# Fitting a minibinder to primosomal protein N'

This site sets hydrophobic side chains among charged and polar ones on a largely helical surface, so a binder must cover nonpolar patches without stranding the polar groups beside them. The target is primosomal protein N' (replication factor Y), a superfamily II helicase from Syntrophaceticus schinkii, and the binder is a 93-residue miniprotein. All structures and binding outcomes here are computed, and none is measured.

Target sequence: MIRVRLSGKDEEKVLSGAVQLAEHLKHTFKWDQIDILGPAPAPVLRVKGYYRYQVMLKGNCRKVRSKIDSCLAVYRKSNSVIINVEVDPFGF

Starting binder: MRFEELDINGYRFYILSWTDKDTGDFYNLILLAKDGRYKIYVFVYDKNHTVLEQKVLELSKKTFDDLLSRFYKAYENDDVDAAYAIKDGVLAQ

The predicted pose of the binder on its target:
């Protein structure tokens, strides 16, 4: 399982980025046994003015990790949205 | 062709997406409504995850409603040409 968390000061940009990422991942992995969940708010949505939304990838993510990283690279070009990746996360 | 509706934290999203069968390019149109503001996002990626097109436009409510109706019609009829017409219209702005 991989958790992708998007953070930023502009909630619309963070959430729109999460929606776009989720659709991109669904397209990329439509023939894989990878479930794309979300976007959804993080358990604590707002920390110090940063809004936090997340997308989860469930399945054999290790097999397709390079393809996941290629997708994420598209969304890391924005300097208004921070992307953090956690493999096998604790404490949703 | 895929159509999705999401309501997340007061943001309403309507998502129309498809793949060009000849090129493998992925097309993603996203209508957004929040607090009386309306936008459309256009994103196009090739099979190698290179961004081909990226645009956002603010919309009047009237234009938003028209585009949303066209999203529904394109999806209901599996009418890819109608979906491309929407994309071309947005990019021409």
């Amino acid at each position: 399982m991989i958790r992708v968390r998007l953070s930023g000061k502009d909630e619309e940009k963070v959430l729109s980025g999460a929606v776009q990422l989720a659709e991109h991942l669904k397209h990329t992995f439509k023939w894989d046994q990878i479930d794309i969940l979300g976007p959804a708010p993080a358990p604590v949505l707002r920390v110090k003015g940063y809004y936090r939304y997340q997308v989860m990838l469930k399945g054999n993510c290790r097999k397709v990790r390079s393809k996941i990283d290629s997708c994420l690279a598209v969304y890391r070009k924005s300097n208004s949205v921070i992307i953090n990746v956690e493999v096998d996360p604790f404490g949703f | 062709m895929r159509f999705e509706e999401l309501d997340i934290n007061g943001y309403r999203f309507y998502i129309l997406s498809w793949t060009d069968k000849d090129t493998g390019d992925f097309y993603n149109l996203i209508l957004l409504a929040k607090d009386g503001r309306y936008k459309i996002y256009v994103f196009v990626y090739d099979k190698n995850h290179t961004v081909l097109e990226q645009k956002v436009l603010e919309l009047s409510k009237k234009t938003f409603d028209d585009l949303l109706s066209r999203f529904y019609k394109a999806y209901e009829n599996d009418d890819v040409d109608a979906a491309y017409a929407i994309k071309d219209g947005v990019l021409a702005q």

Each trial makes substitutions in the parent, the best binder so far, and only a predicted improvement is carried forward.

## The loops and the sheet between them

Trial 1 changes Asn9 to Arg, in a loop where Asn hydrogen-bonds to target Glu11 and Tyr53. As a result, predicted affinity increases, and Arg9 is kept. It retains the bond to Tyr53, forms a salt bridge with Glu11 and reaches target Leu45. Charge and length probably both help.

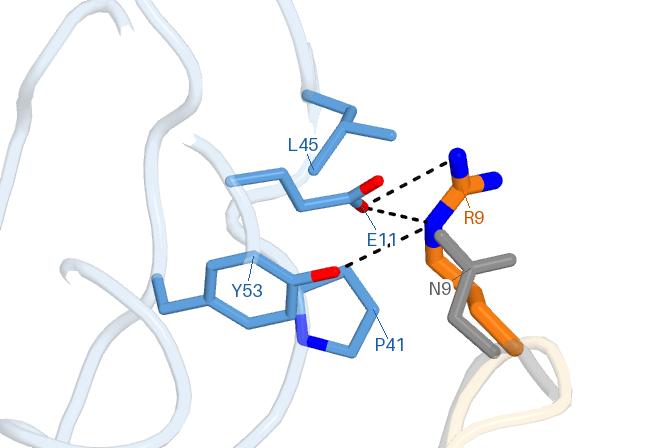
Asn9 to Arg, with the old side chain gray, the new one orange, and target Glu11, Leu45 and Tyr53 blue. Each close-up shows one of several predicted models, with close polar atoms joined by dashes; the description keeps to bonds found in a majority of the models.

Trial 2 combines Ile15 to Glu, Leu32 to Met and His49 to Lys. On the target, Ile15 touches Val19 and Glu23, Leu32 touches Glu12, and His49 meets His24 and Thr28. Our calculations indicate that the set strongly disfavors complex formation. No reliable pose emerges. A carboxylate beside target Glu23 is a plausible cause, though it is not tested alone.

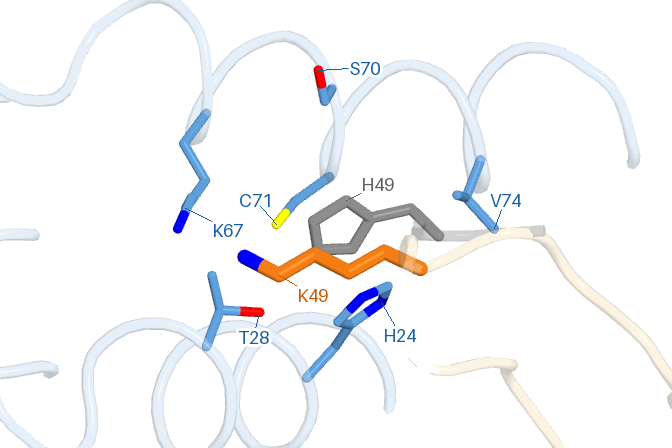
His49 to Lys, laid onto the parent's pose near target His24, Thr28 and Lys67.

Trial 3 changes Phe43 to Lys and His49 to Asp. Phe43 rests against target Gln20, and His49 hydrogen-bonds to target His24. Basically, the pair pushes predicted binding upward, and both are kept. Lys43 hydrogen-bonds to Gln20, while Asp49 bonds to target His24 and Ser70 and forms a salt bridge with target Lys67. Better polar pairing at either position could account for the gain.

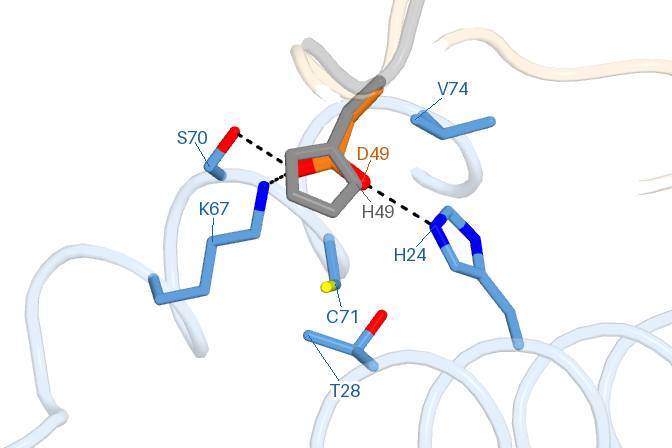
His49 to Asp beside target His24, Lys67 and Ser70.

Trial 4 changes Leu91 to Met, at a helix position with no steady target contact. The change is neutral for modelled binding. Met91 makes no lasting contact either, which likely explains the result.

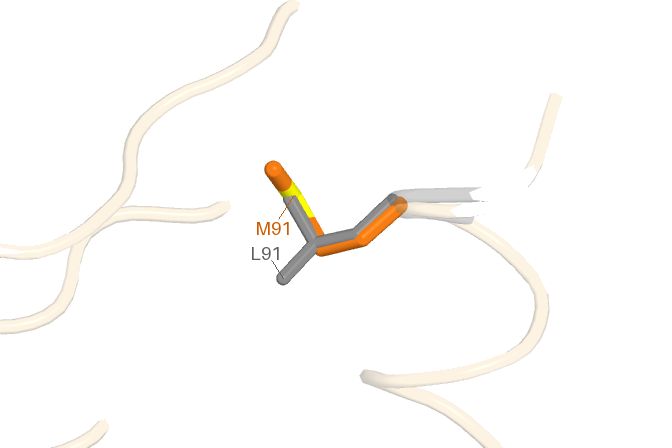
Leu91 to Met, with no target residue close enough to draw.

## The hydrophobic patch and its flanks

Trial 5 changes Ile8 to Leu and Arg9 to Ile. Ile8 lies against target Leu15, Pro39 and Pro41, and Arg9 engages target Glu11, Leu45 and Tyr53. Once both are made, the predicted interaction is severely undermined. Leu8 misses Pro41, and Ile9 keeps only a nonpolar contact with Tyr53. Losing the salt bridge and nearby hydrogen bonds probably matters, as may the altered branching at position 8.

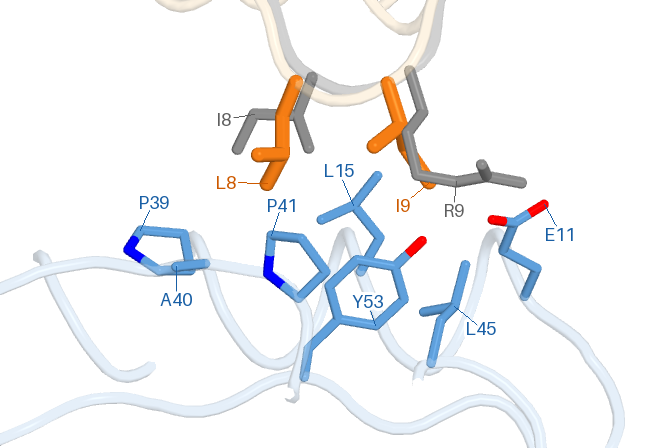
Ile8 to Leu and Arg9 to Ile among target Glu11, Leu15, Pro39, Pro41 and Tyr53.

Trial 6 changes Phe13 to Ile, where the ring covers target Leu15, Ser16 and Val19. With this made, the binder is expected to grip about as tightly as the parent. Ile13 loses Ser16 but keeps both hydrophobic partners, suggesting that an aromatic ring is optional.

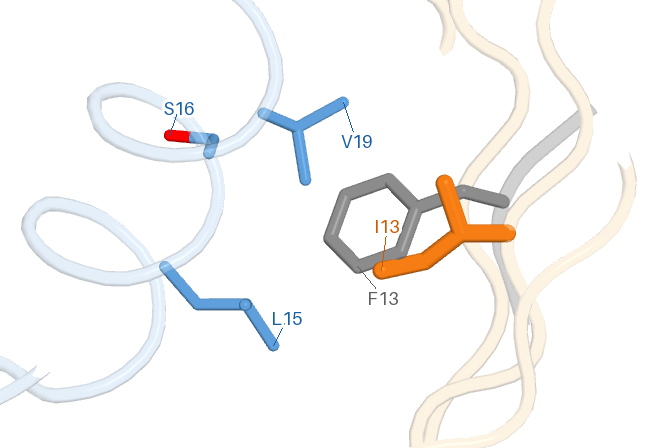
Phe13 to Ile facing target Leu15, Ser16 and Val19.

Trial 7 combines Ile30 to Val, Tyr45 to Ile and Tyr84 to Lys. Ile30 touches target Gln20, Tyr45 touches target His24 and hydrogen-bonds to target Tyr75, and Tyr84 has no steady partner. As a result of these substitutions, computed affinity increases, and all three are kept. Val30 now meets target Val19, Ile45 retains His24, and Lys84 still has no steady contact. Binder Ser17 also gains a hydrogen bond to target Glu23. Smaller side chains may let the sheet settle better, but no single substitution can be credited.

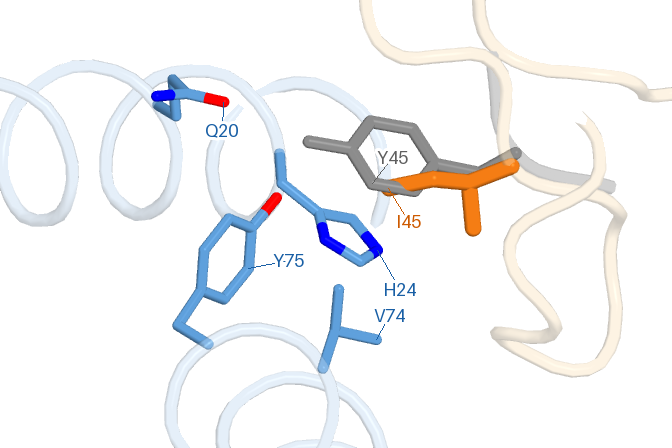
Tyr45 to Ile near target His24, Val74 and Tyr75.

Trial 8 changes Arg9 to Asn, Ile45 to Phe and Asp49 to His. Arg9 and Asp49 form salt bridges with target Glu11 and Lys67 respectively, and Ile45 touches target His24. Our calculations indicate that this combination disfavors complex formation. Phe45 adds contact with target Val74, but both bridges vanish, which probably outweighs it.

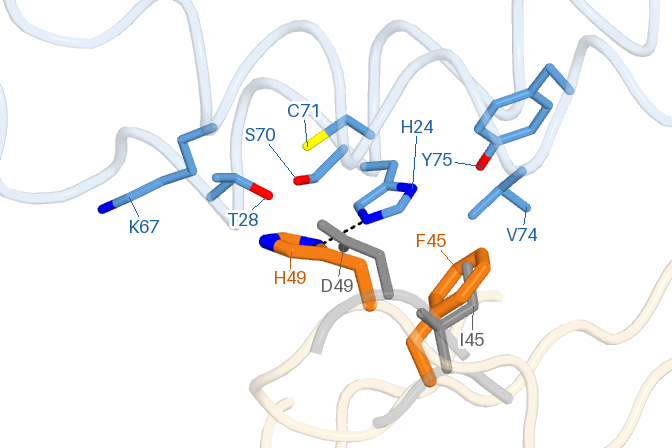
Asp49 to His and Ile45 to Phe near target His24, Lys67 and Val74.

## Around the target's glutamates

Trial 9 changes Glu4 to Arg, where Glu only grazes target Glu23. Basically, predicted binding goes nowhere. Arg4 forms a salt bridge with Glu23 but sits near the like charge of target Lys26, and binder Ser17 loses its bond to Glu23. These effects may cancel.

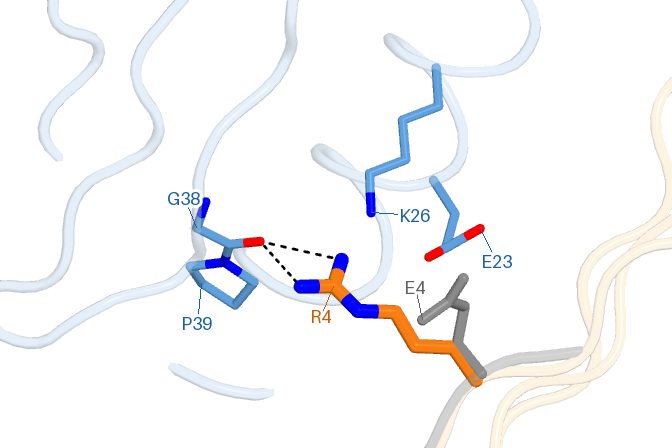
Glu4 to Arg near target Glu23, Lys26 and Gly38.

Trial 10 changes Glu4 to Ser and Lys39 to Ile. Glu4 brushes target Glu23, and Lys39 forms a salt bridge with target Glu12. The double change is neutral for predicted binding. Neither new side chain makes much contact, but binder Arg37 takes over the bridge to Glu12, perhaps compensating.

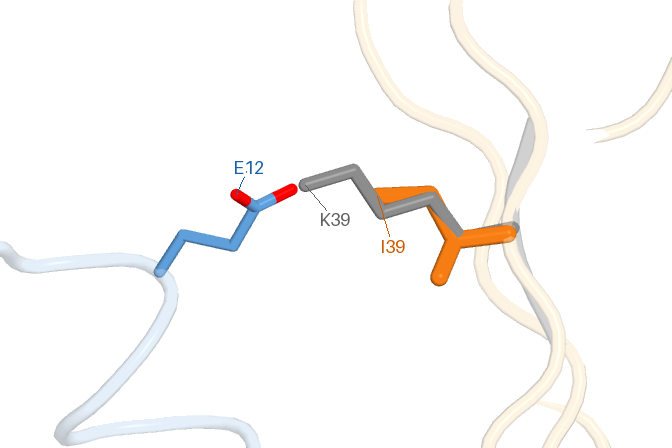
Lys39 to Ile beside target Glu12.

Trial 11 changes Arg2 to Lys and Ile8 to Ser. Arg2 pairs with target Glu23, and Ile8 covers target Leu15, Pro39 and Pro41. Once these are made, the modelled interaction is undermined. Lys2 keeps the salt bridge, whereas Ser8 hardly reaches the target, so lost hydrophobic cover is the likelier cause.

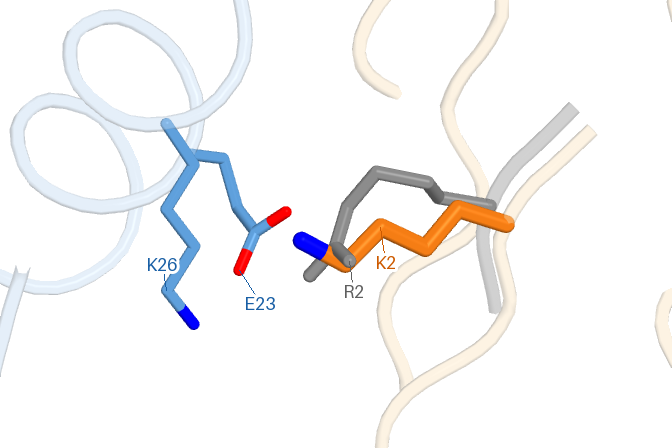
Arg2 to Lys beside target Glu23 and Lys26.

Trial 12 combines Phe26 to Tyr, Tyr41 to Met and Val51 to Ile. On the target, Phe26 contacts Glu23, His24 and His27, Tyr41 bonds to Glu12 and touches Ser16, and Val51 skims Val74. The resulting binder is expected to grip about as tightly as the parent. Tyr26 bonds to the His24 backbone and Ile51 meets Val74 more fully, but Met41 loses the Glu12 bond. The trade appears even.

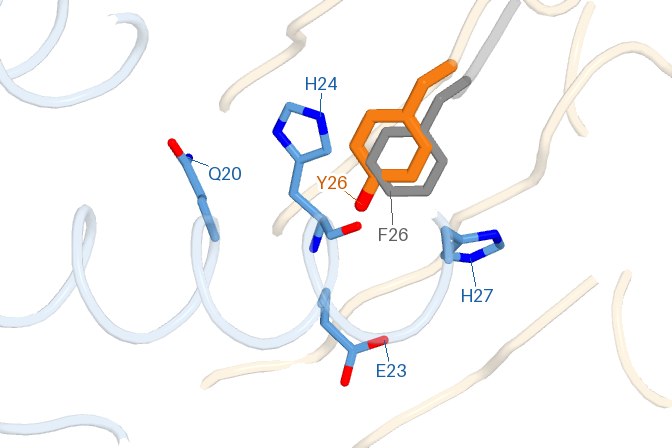
Phe26 to Tyr near target Glu23, His24 and His27.

Trial 13 changes Ser17 to His, where Ser hydrogen-bonds to target Glu23. As a result, predicted affinity decreases. His17 keeps that bond, but binder Arg2 loses its salt bridge to Glu23 and binder Asn28 loses contact with it. The larger ring probably crowds a shared partner.

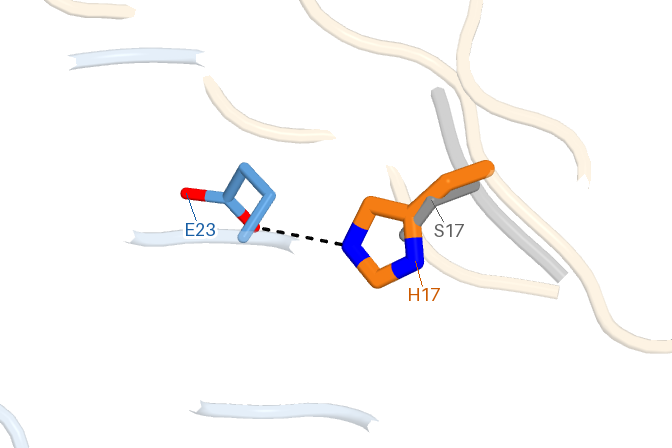
Ser17 to His beside target Glu23.

## The third and fourth strands

Trial 14 changes Ile45 to Gln, where Ile leans on target His24. Our calculations indicate that this disfavors complex formation. Gln45 still touches His24, but binder Lys47 and Asp49 lose hydrogen bonds to target Lys67 and Ser70 respectively. The branched, nonpolar Ile may help position that neighboring loop.

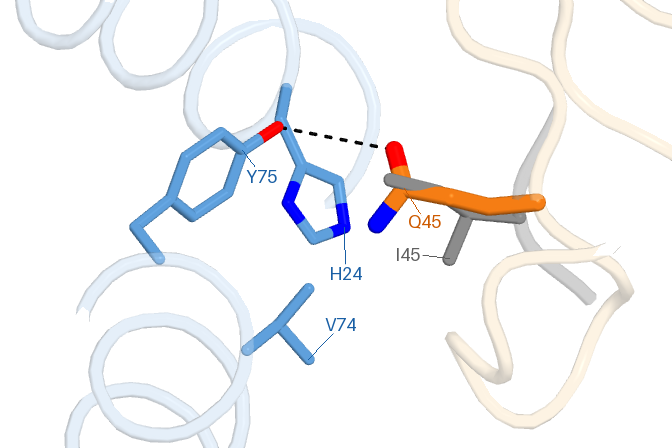
Ile45 to Gln near target His24, Val74 and Tyr75.

Trial 15 changes Asn28 to His and Lys43 to Tyr. Asn28 touches target Glu23, while Lys43 in this parent lies along target Tyr75 and bonds to target Ser78. Basically, the pair pushes predicted binding sharply downward. The pose shifts, with His28 meeting target Gln20 and Tyr43 only grazing it, and binder Val30 loses target Val19. The two rings may be too bulky for the parent's fit.

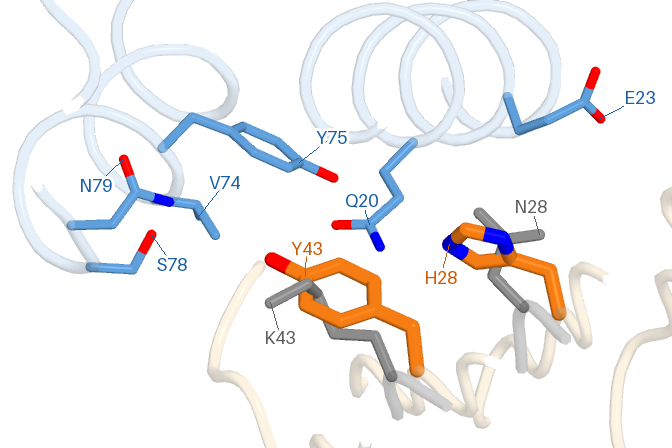
Lys43 to Tyr and Asn28 to His near target Gln20, Glu23, Tyr75 and Ser78.

Trial 16 changes Lys39 to Arg, at the salt bridge with target Glu12. The change is neutral for computed binding. Arg39 makes the same bridge, so either cation seems to serve.

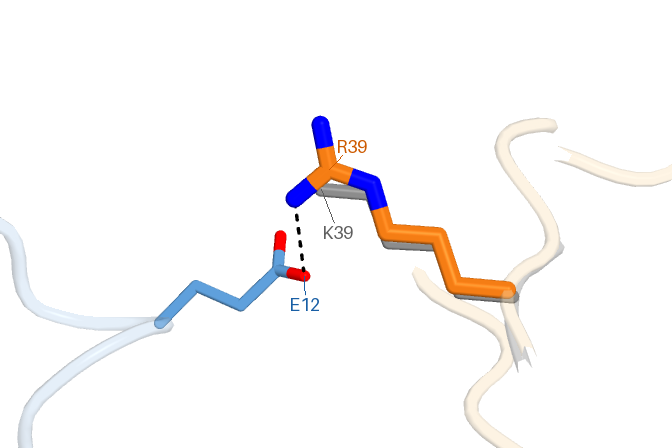
Lys39 to Arg beside target Glu12.

Trial 17 changes Asn28 to Asp and Lys43 to Pro. Asn28 adjoins target Glu23, and Lys43 engages target Tyr75 and Ser78. Once both are made, the predicted interaction is severely undermined. The binder cannot be placed with confidence, so contacts offer no explanation. Asp may repel Glu23, and proline, lacking a backbone NH, may disrupt the strand.

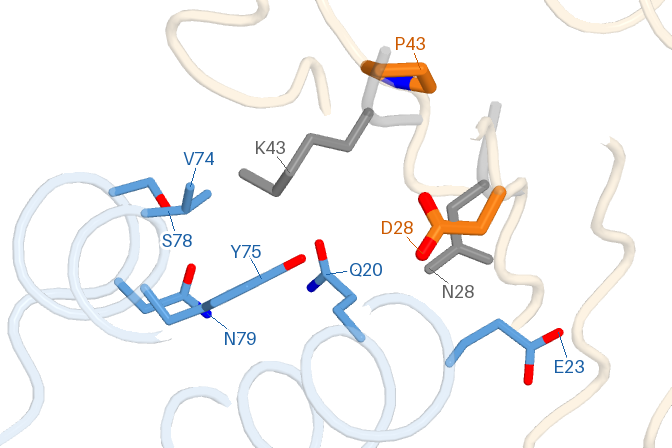
Lys43 to Pro and Asn28 to Asp, laid onto the parent's pose near target Glu23, Tyr75 and Ser78.

## The whole interface

The best design comes from trial 7 and is predicted to bind far better than the start. It carries Asn9 to Arg, Ile30 to Val, Phe43 to Lys, Tyr45 to Ile, His49 to Asp and Tyr84 to Lys.

Final binder: MRFEELDIRGYRFYILSWTDKDTGDFYNLVLLAKDGRYKIYVKVIDKNDTVLEQKVLELSKKTFDDLLSRFYKAYENDDVDAAKAIKDGVLAQ

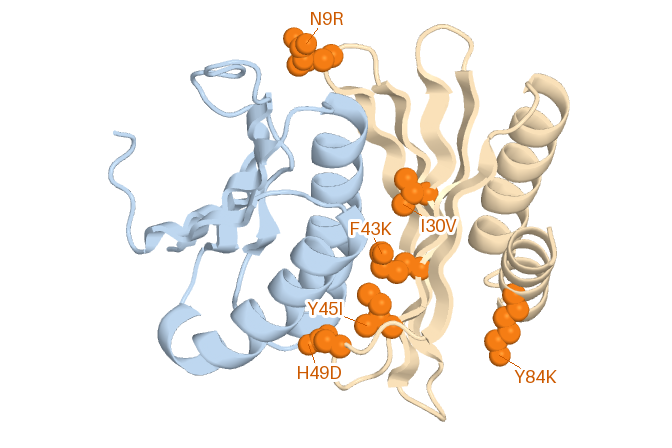
The final complex, with the target pale blue, the binder pale orange and side chains that differ from the start as orange spheres.

The predictions favor a hydrophobic sheet face with complementary charges in the flanking loops. Binder Leu6, Ile8, Phe13, Ile15 and Val30 cover the patch formed by target Leu15, Val19, Pro39 and Pro41, and Ile also serves at position 13. Binder position 9 suits a long cation facing target Glu11, and position 49 a short anion facing target Lys67. Nearby, the favored binder has a nonpolar Ile45 and a flexible Lys43, while compact, neutral Ser17 and Asn28 share target Glu23 with binder Arg2.

Binder positions 4, 39 and 91 tolerate the substitutions tried. The predictions argue against His at 17 and Gln at 45. Less certainly, since these come only in combinations, they also argue against shrinking Ile8, removing the loop charges, placing acids at 15 or 28 beside target Glu23, putting rings at both 28 and 43, or introducing proline into the fourth strand.